Antibody variants against an L7Ae-like ribosomal protein

The target is the 50S ribosomal protein L7Ae-like protein from Clostridia, possibly a single domain of it.

Target sequence: MLDELKNGRKTVGIKQSLKAVEAGTARLLFIAKDADEKVVGNLKVLAQNSSIEIVYVDTMKQLGKACGIEVGASAACLLK

The binder is an antibody Fv, numbered sequentially along each chain rather than by an antibody scheme.

Starting design: VH: EVTLKESGPALVKPTQTLTLTCTFSGFSISTGYLIAGWIRQPPGKALEWLANIEYNDEKFYNPSLKNRLTISKDTSKNQVVLTMTNMDPVDTATYYCARTLEIGLDVWGQGTMVTVSS VL: DIQMTQSPSSLSASVGDRVTITCLASEDVYNVFAWYQQKPGKAPKLLIYAAGALESGVPSRFSGSGSGTDYTLTISSLQPEDFATYYCQQEISSPETFGGGTKVEIK

Here is the predicted structure of the unmutated complex.
């Protein structure tokens, strides 16, 4: 699942992931376990209400790396 | 430490095209996650969002500016560029570039004052 | 377009006062929302992101709260360096609109 973030259609970061979940274009949501709950909390609720599967990743660093970026990411989506 | 610096003309005549450049230091816009934007502030007035460009080259513009704006990246120079056509004295403002990784514009340039006058 | 109605437009306060600034969005912004401080002649500075998360280096007397359409910035005990103009911003939808600003002045 994480390896799909390398080459798949995706969003990276909380802002873009929230937009994708709200718009109904998100297929799968990834959230870093070490992300601040204030940052990711609303996204988790929105994804659950939209019946989007959430996959937890151990760290923001790992999630960022999986997305091909040099900084950590708190969230990412695979798109439909 | 990530820093942003705006560059461009201080004085522009009405009807001319303004080109502003935002140079990133301490962060690669080609390999890093980026949402970069331009914001302006007329003297004594509120902040006005102009445009964003995202890491995947997706672009968003303030519709009130009637397609006068173009935003782009020059990854070879580590720069984000804004072009604004048909300048008018009401466009006199300080222009800022800024970026976000998550939510909130966490790094801002110092701003550049652009005066539009005959 | 999402309108951001910030109130009050200005206020006068004394050092040590508790200050509350509100921002009302015309529709849900899903906490994709930030507060900035701006001093004269300077660029804005991020204070609060994600409605309630404190930016690194920002004093703990600043706090943000709210959800949906109603958001609040609170300064628990106003300090001399806090006299500035404050802006809210939503980032969920383009145009990523700012509030009209709140100027906090010495009483």
């Amino acid at each position: 699942m994480l390896d799909e973030l390398k080459n798949g259609r995706k969003t990276v970061g909380i802002k873009q992931s929230l937009k994708a979940v709200e718009a109904g274009t998100a297929r799968l949501l990834f959230i870093a376990k070490d992300a601040d709950e204030k940052v990711v909390g609303n996204l988790k609720v929105l994804a659950q209400n939209s019946s989007i599967e959430i996959v937890y990743v151990d760290t923001m660093k790992q999630l960022g790396k999986a997305c091909g970026i040099e900084v950590g990411a708190s969230a990412a989506c695979l798109l439909k | 430490e990530v820093t942003l610096k705006e560059s461009g003309p201080a004085l522009v005549k009405p009807t001319q095209t303004l080109t502003l450049t935002c140079t990133f230091s301490g962060f690669s816009i080609s390999t890093g996650y980026l949402i970069a934007g331009w914001i302006r502030q007329p003297p004594g007035k509120a902040l006005e969002w102009l445009a964003n460009i995202e890491y995947n080259d997706e672009k968003f513009y303030n519709p009130s500016l009637k397609n006068r704006l173009t935003i782009s990246k020059d990854t070879s120079k580590n720069q984000v560029v804004l072009t604004m056509t048909n300048m008018d004295p009401v466009d006199t403002a300080t222009y800022y570039c800024a970026r976000t990784l998550e939510i909130g514009l966490d790094v801002w340039g110092q701003g550049t004052m652009v005066t539009v006058s005959s | 377009d999402i309108q951001m109605t910030q109130s009050p437009s200005s206020l006068s306060a004394s050092v040590g006062d508790r200050v509350t600034i509100t921002c009302l969005a015309s529709e849900d912004v899903y906490n994709v929302f930030a507060w900035y401080q701006q001093k004269p002649g300077k660029a804005p500075k991020l204070l609060i992101y994600a409605a309630g998360a404190l930016e690194s280096g920002v004093p703990s007397r600043f706090s943000g709260s709210g959800s949906g359409t109603d958001y609040t910035l609170t300064i628990s005990s106003l300090q001399p360096e806090d006299f500035a103009t404050y802006y809210c911003q939503q980032e969920i939808s383009s145009p990523e609109t700012f509030g009209g600003g709140t100027k906090v002045e010495i009483k």

The site includes target helix residues I14 to E22 and K38 to N42, strand residue V12, and the loop around E70. At the start, VH mainly covers V12, I14, Q16 and the loop, VL faces the helices, and both reach target K15. Nothing here was measured in a lab: every structure and every outcome is a computed prediction. Each design is made from and compared with the reference, the best design so far, beginning with the starting one.

1. Problem: What follows from changing G to N at VH position 32 and I to R at VL position 92? Solution: Predicted binding is stronger, and this design becomes the reference. In CDR-H1, N32 hydrogen-bonds to the backbone of target E70, where glycine had no lasting contact. In CDR-L3, R92 forms a salt bridge with target E22, which isoleucine only grazed. VL E91 also gains a salt bridge to target K15, though VH Y33 loses its hydrogen bond to target V12. This comparison cannot divide the credit between the edits.

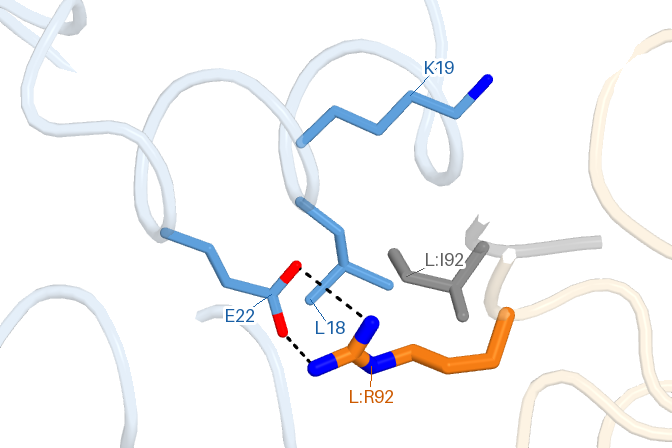
I to R at VL position 92, with the old side chain gray, the new one orange, and target L18, K19 and E22 blue. Only one of the repeated predictions is pictured each time, with dashes for its possible hydrogen bonds; the text follows the consensus of the predictions, so the two can differ.

2. Problem: How does R to M at VL position 92 fare? Solution: Predicted affinity is lower, so the reference stands. Methionine rests against target L18 and E22 but cannot form arginine's salt bridge, and VL A50 loses contact with target K38. Nonpolar contact seems an incomplete substitute for pairing with the glutamate's charge.

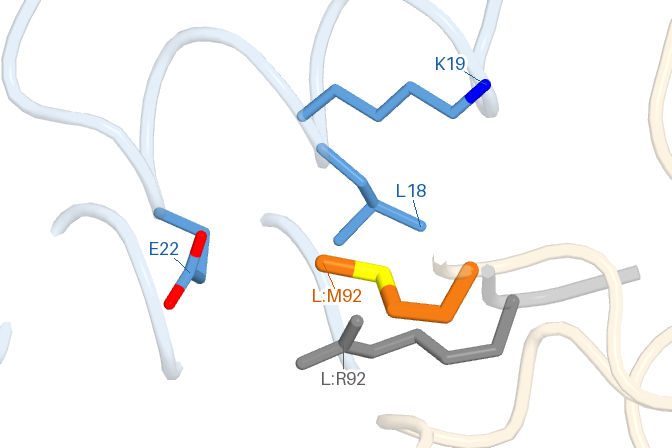
R to M at VL position 92, beside target L18, K19 and E22.

3. Problem: What is the effect of E to W at VL position 96, in CDR-L3? Solution: The edit is predicted to be harmful and is dropped. Glutamate made a salt bridge with target K15, whereas tryptophan simply lies against it. This lysine probably gains more from an opposite charge than from a broad aromatic surface.

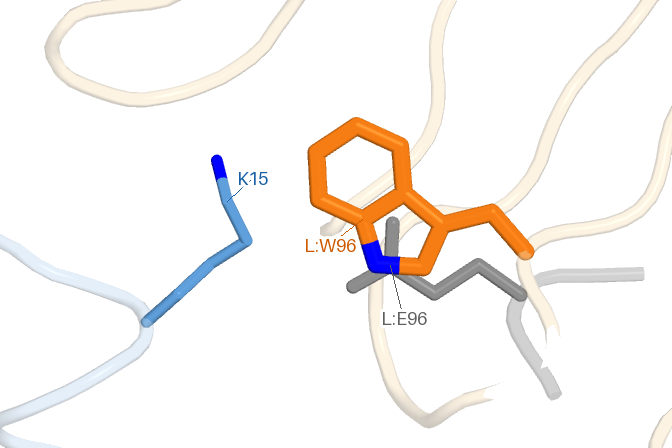
E to W at VL position 96, beside target K15.

4. Problem: What happens with Y to L at VL position 30, in CDR-L1? Solution: Predicted affinity increases, making this the new reference. The backbone hydrogen bond to target N42 persists, and leucine now also nestles against that residue. VH Y33 regains its hydrogen bond to the backbone of target V12. A smaller nonpolar side chain may fit this helix surface better than tyrosine's ring.

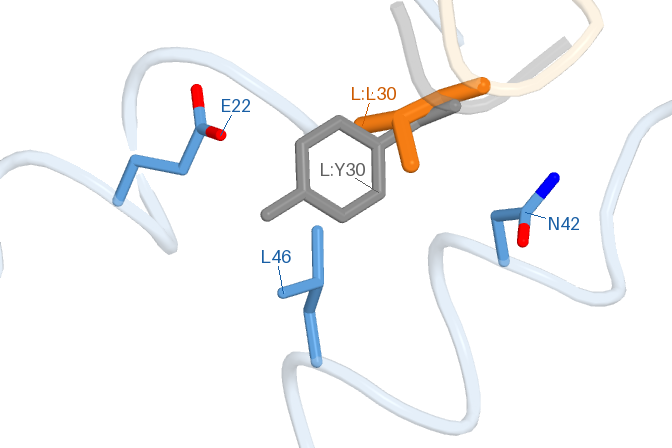
Y to L at VL position 30, with target E22, N42 and L46.

5. Problem: What comes of pairing Y to K at VH position 33 with L to R at VH position 101? Solution: Predicted binding is weaker, and neither edit is kept. In CDR-H1, K33 still touches target V12 and I69 but lacks tyrosine's hydrogen bond to the V12 backbone and its contacts with G13 and Q16. In CDR-H3, L101 brushed target V71, while R101 finds no stable partner. Either edit, or both, could be responsible.

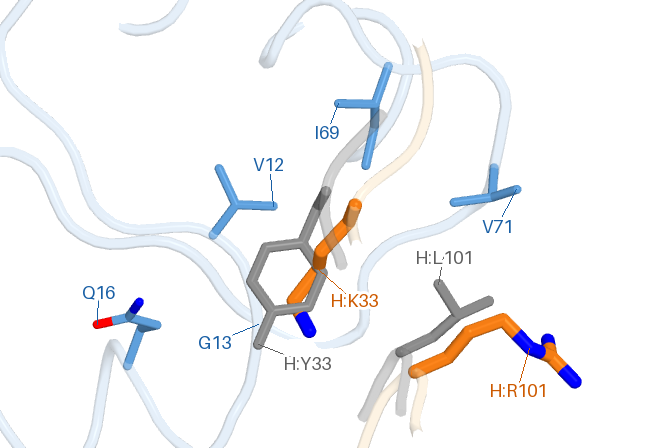
Y to K at VH position 33 and L to R at VH position 101, with target V12, G13, Q16, I69 and V71.

6. Problem: How does a design with A to D at VL position 50 and E to D at VL position 91 compare? Solution: Predicted affinity is far lower, and the reference is unchanged. A50 in CDR-L2 sat against target K38 and V39, and E91 in CDR-L3 formed a salt bridge with target K15. The variant cannot be placed reliably, so its contacts are unknown. A charge beside valine or a shorter reach toward K15 could each be costly.

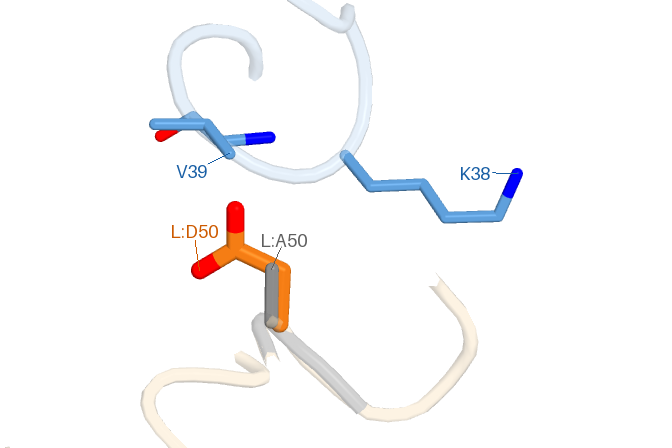
A to D at VL position 50, with the variant laid onto the reference's pose beside target K38 and V39.

7. Problem: What does R to I at VL position 92 do? Solution: Predicted affinity decreases sharply, so arginine stays. The salt bridge to target E22 disappears, and isoleucine only skims target L18 and K19. VH N32, VL L30 and VL A50 also lose packing contacts. This reversal isolates position 92 and, together with the methionine variant, suggests that arginine's charge and reach matter.

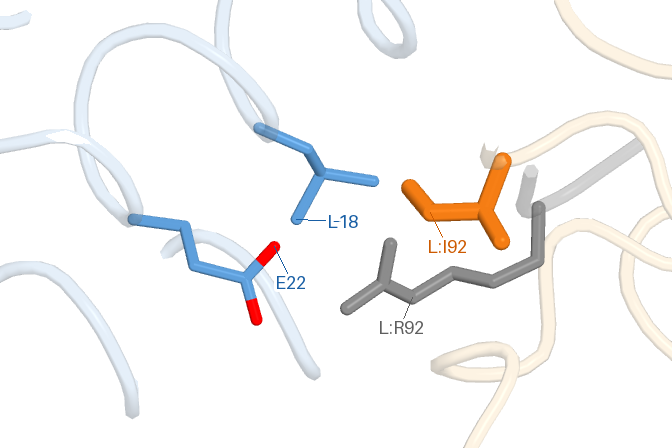
R to I at VL position 92, near target L18 and E22.

8. Problem: What results from A to D at VL position 50 alone? Solution: Predicted binding is much weaker, and the edit is discarded. Again there is no dependable model of the complex. Alanine fitted closely against target K38 and V39, so a larger, charged group may be hard to bury there, even near a lysine. This edit suffices for a large loss like that of design 6, leaving the effect of VL D91 unresolved.

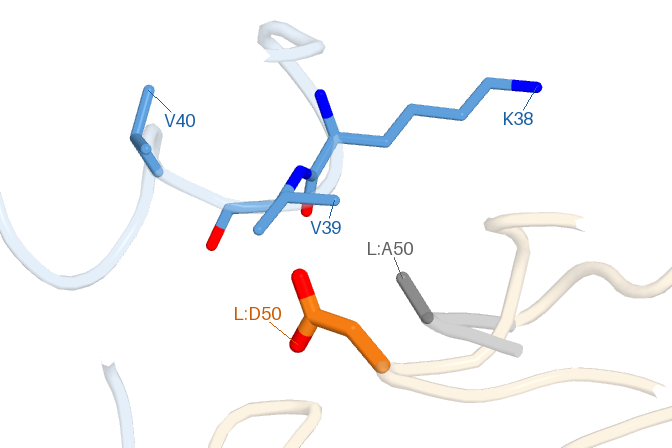
A to D at VL position 50, with target K38, V39 and V40.

9. Problem: Where does L to Q at VL position 30 lead? Solution: It is predicted to be very harmful, and leucine is retained. Glutamine keeps the backbone hydrogen bond to target N42 and adds a hydrogen bond to target E22. However, leucine's packing against N42 is gone, as is the bond from VH Y33 to target V12. A snug nonpolar fit appears more valuable here than an added polar contact.

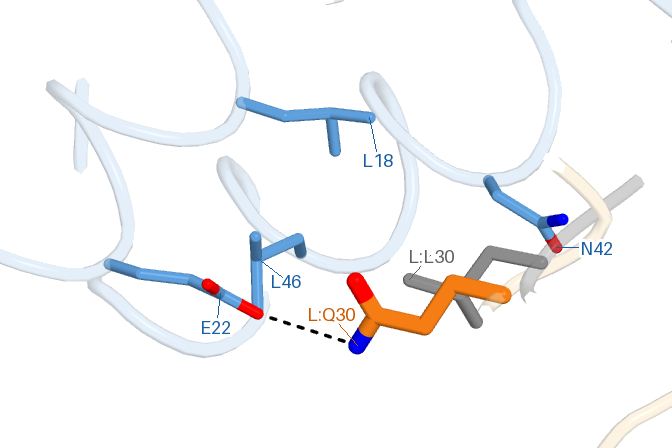
L to Q at VL position 30, with target L18, E22, N42 and L46.

10. Problem: What if T to I at VH position 100 accompanies R to I at VL position 92? Solution: Predicted affinity is much lower, and the reference holds. Position 100, in CDR-H3, is only marginally in contact with target K15 either way. VL I92 leans on target L18 but gives up the E22 salt bridge, and VH E54 loses its own with target K19. The VL edit alone caused a large drop in design 7, so the VH edit need not be at fault.

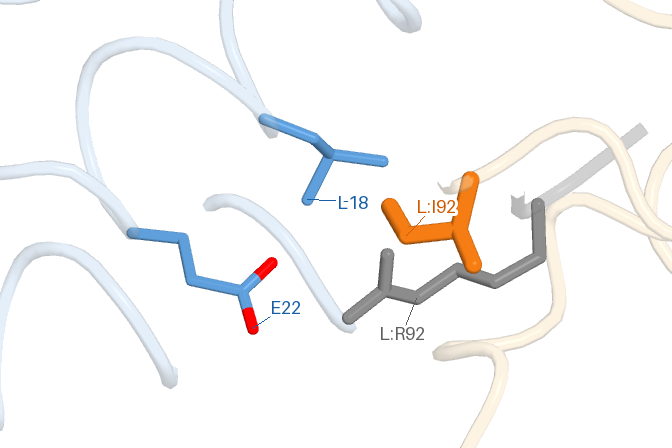
R to I at VL position 92, beside target L18 and E22.

11. Problem: How does Y to R at VH position 33 turn out? Solution: It is predicted to be harmless but no clear gain, so the reference keeps tyrosine. Arginine preserves contact with target V12 and I69, trades G13 and Q16 for V71 and A73, and hydrogen-bonds to the backbone of G72 instead of V12. The new loop contacts plausibly offset those lost.

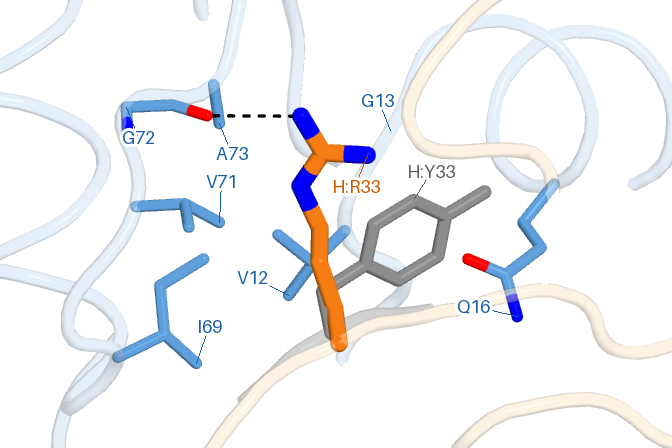
Y to R at VH position 33, with target V12, G13, Q16, I69, V71, G72 and A73.

12. Problem: What is the consequence of T to V at VH position 31, in CDR-H1? Solution: Predicted affinity is about the same, and the edit is not carried forward. Threonine lay at the fringe of target G68, I69 and E70, and the similarly sized valine settles against E70. The hydroxyl group seems to contribute little in this reference.

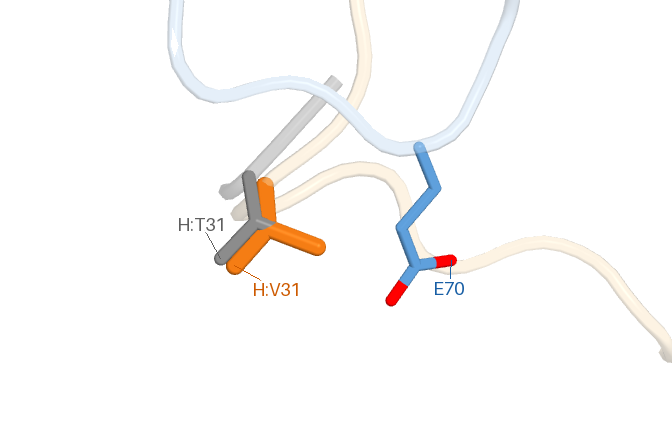
T to V at VH position 31, beside target E70.

13. Problem: How does F to L at VH position 27, in CDR-H1, affect the design? Solution: Predicted affinity decreases, so phenylalanine remains. Its glancing contact with target V71 vanishes, while VH Y55 gains contact with target Q16. These small shifts do not readily explain the result. The ring may help hold CDR-H1 in shape.

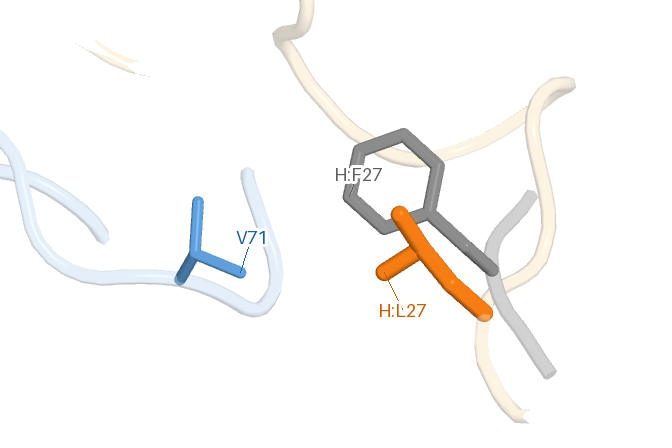
F to L at VH position 27, near target V71.

14. Problem: What follows from I to N at VH position 103, in CDR-H3? Solution: Predicted binding is weaker, and the edit is set aside. Isoleucine made a hydrophobic contact with target I14, whereas asparagine holds on to nothing consistently. Neighboring VH E102 also loses its hydrogen bond to the I14 backbone, suggesting that the nonpolar side chain helps position the loop.

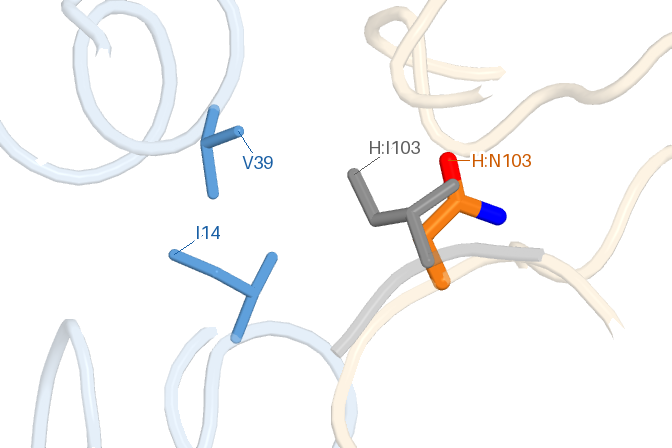
I to N at VH position 103, with target I14 and V39.

15. Problem: What happens with N to R at VH position 32? Solution: The edit is predicted to be strongly harmful, and asparagine stays. N32 lay against target E70 and hydrogen-bonded to both its backbone and its side chain. Arginine loses these interactions and brings a positive charge near target K10, while VH Y33 loses its bond to target V12. Lost hydrogen bonds and charge repulsion probably both contribute.

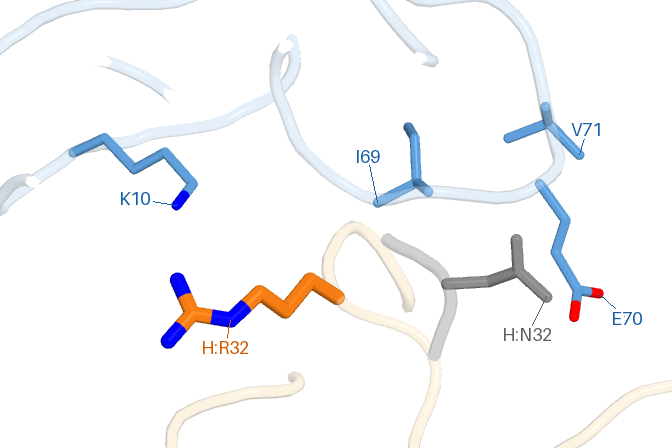
N to R at VH position 32, with target K10, I69, E70 and V71.

16. Problem: How does A to V at VL position 53, in CDR-L2, fare? Solution: Predicted affinity is higher, and this design becomes the reference. Alanine scarcely reached target D36 and K38, while valine sits against both. Its extra methyl groups likely fill a gap at the edge of the interface without adding charge.

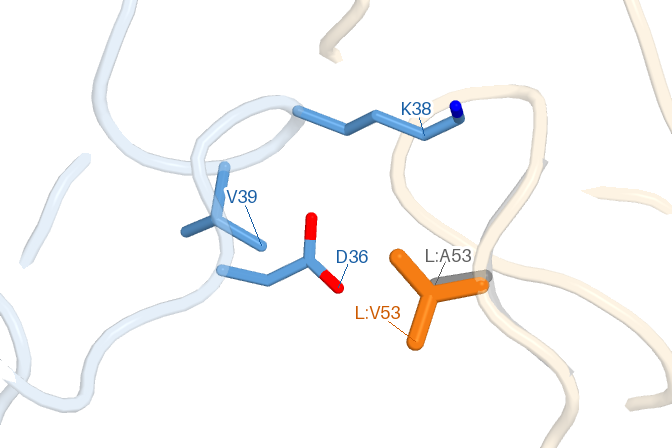
A to V at VL position 53, with target D36, K38 and V39.

Design 16 is the best overall, with a confidently modelled interface and much stronger predicted binding than the start. It carries G to N at VH position 32 and, in VL, Y to L at position 30, A to V at position 53 and I to R at position 92.

Final design: VH: EVTLKESGPALVKPTQTLTLTCTFSGFSISTNYLIAGWIRQPPGKALEWLANIEYNDEKFYNPSLKNRLTISKDTSKNQVVLTMTNMDPVDTATYYCARTLEIGLDVWGQGTMVTVSS VL: DIQMTQSPSSLSASVGDRVTITCLASEDVLNVFAWYQQKPGKAPKLLIYAAGVLESGVPSRFSGSGSGTDYTLTISSLQPEDFATYYCQQERSSPETFGGGTKVEIK

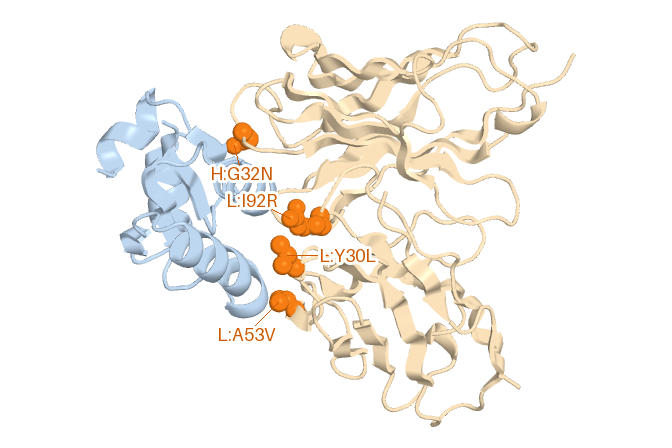
The whole final complex, with the target pale blue, the binder pale orange and the side chains that differ from the start as orange spheres.

Along the target's helices, the predictions favor complementary charges: VL R92 for target E22, and VL E96 for target K15. VL E91 also pairs with K15, though it was never edited alone. They also favor nonpolar side chains of fitting size: leucine at VL 30 against target N42, alanine at VL 50 against K38 and V39, valine at VL 53 against D36 and K38, and isoleucine at VH 103 near I14, although that last contact is not evident in the final model.

On the target's strand and loop, the predictions favor hydrogen-bonding partners: asparagine at VH 32 for target E70, and tyrosine or arginine at VH 33 to reach the target backbone. VH E54, Y55 and E102 supply further modelled hydrogen bonds but were not varied. The predictions argue against aspartate at VL 50, arginine at VH 32, polar amides at VL 30 or VH 103, leucine in place of VH F27, and trading the salt bridges at VL 92 or 96 for nonpolar contact.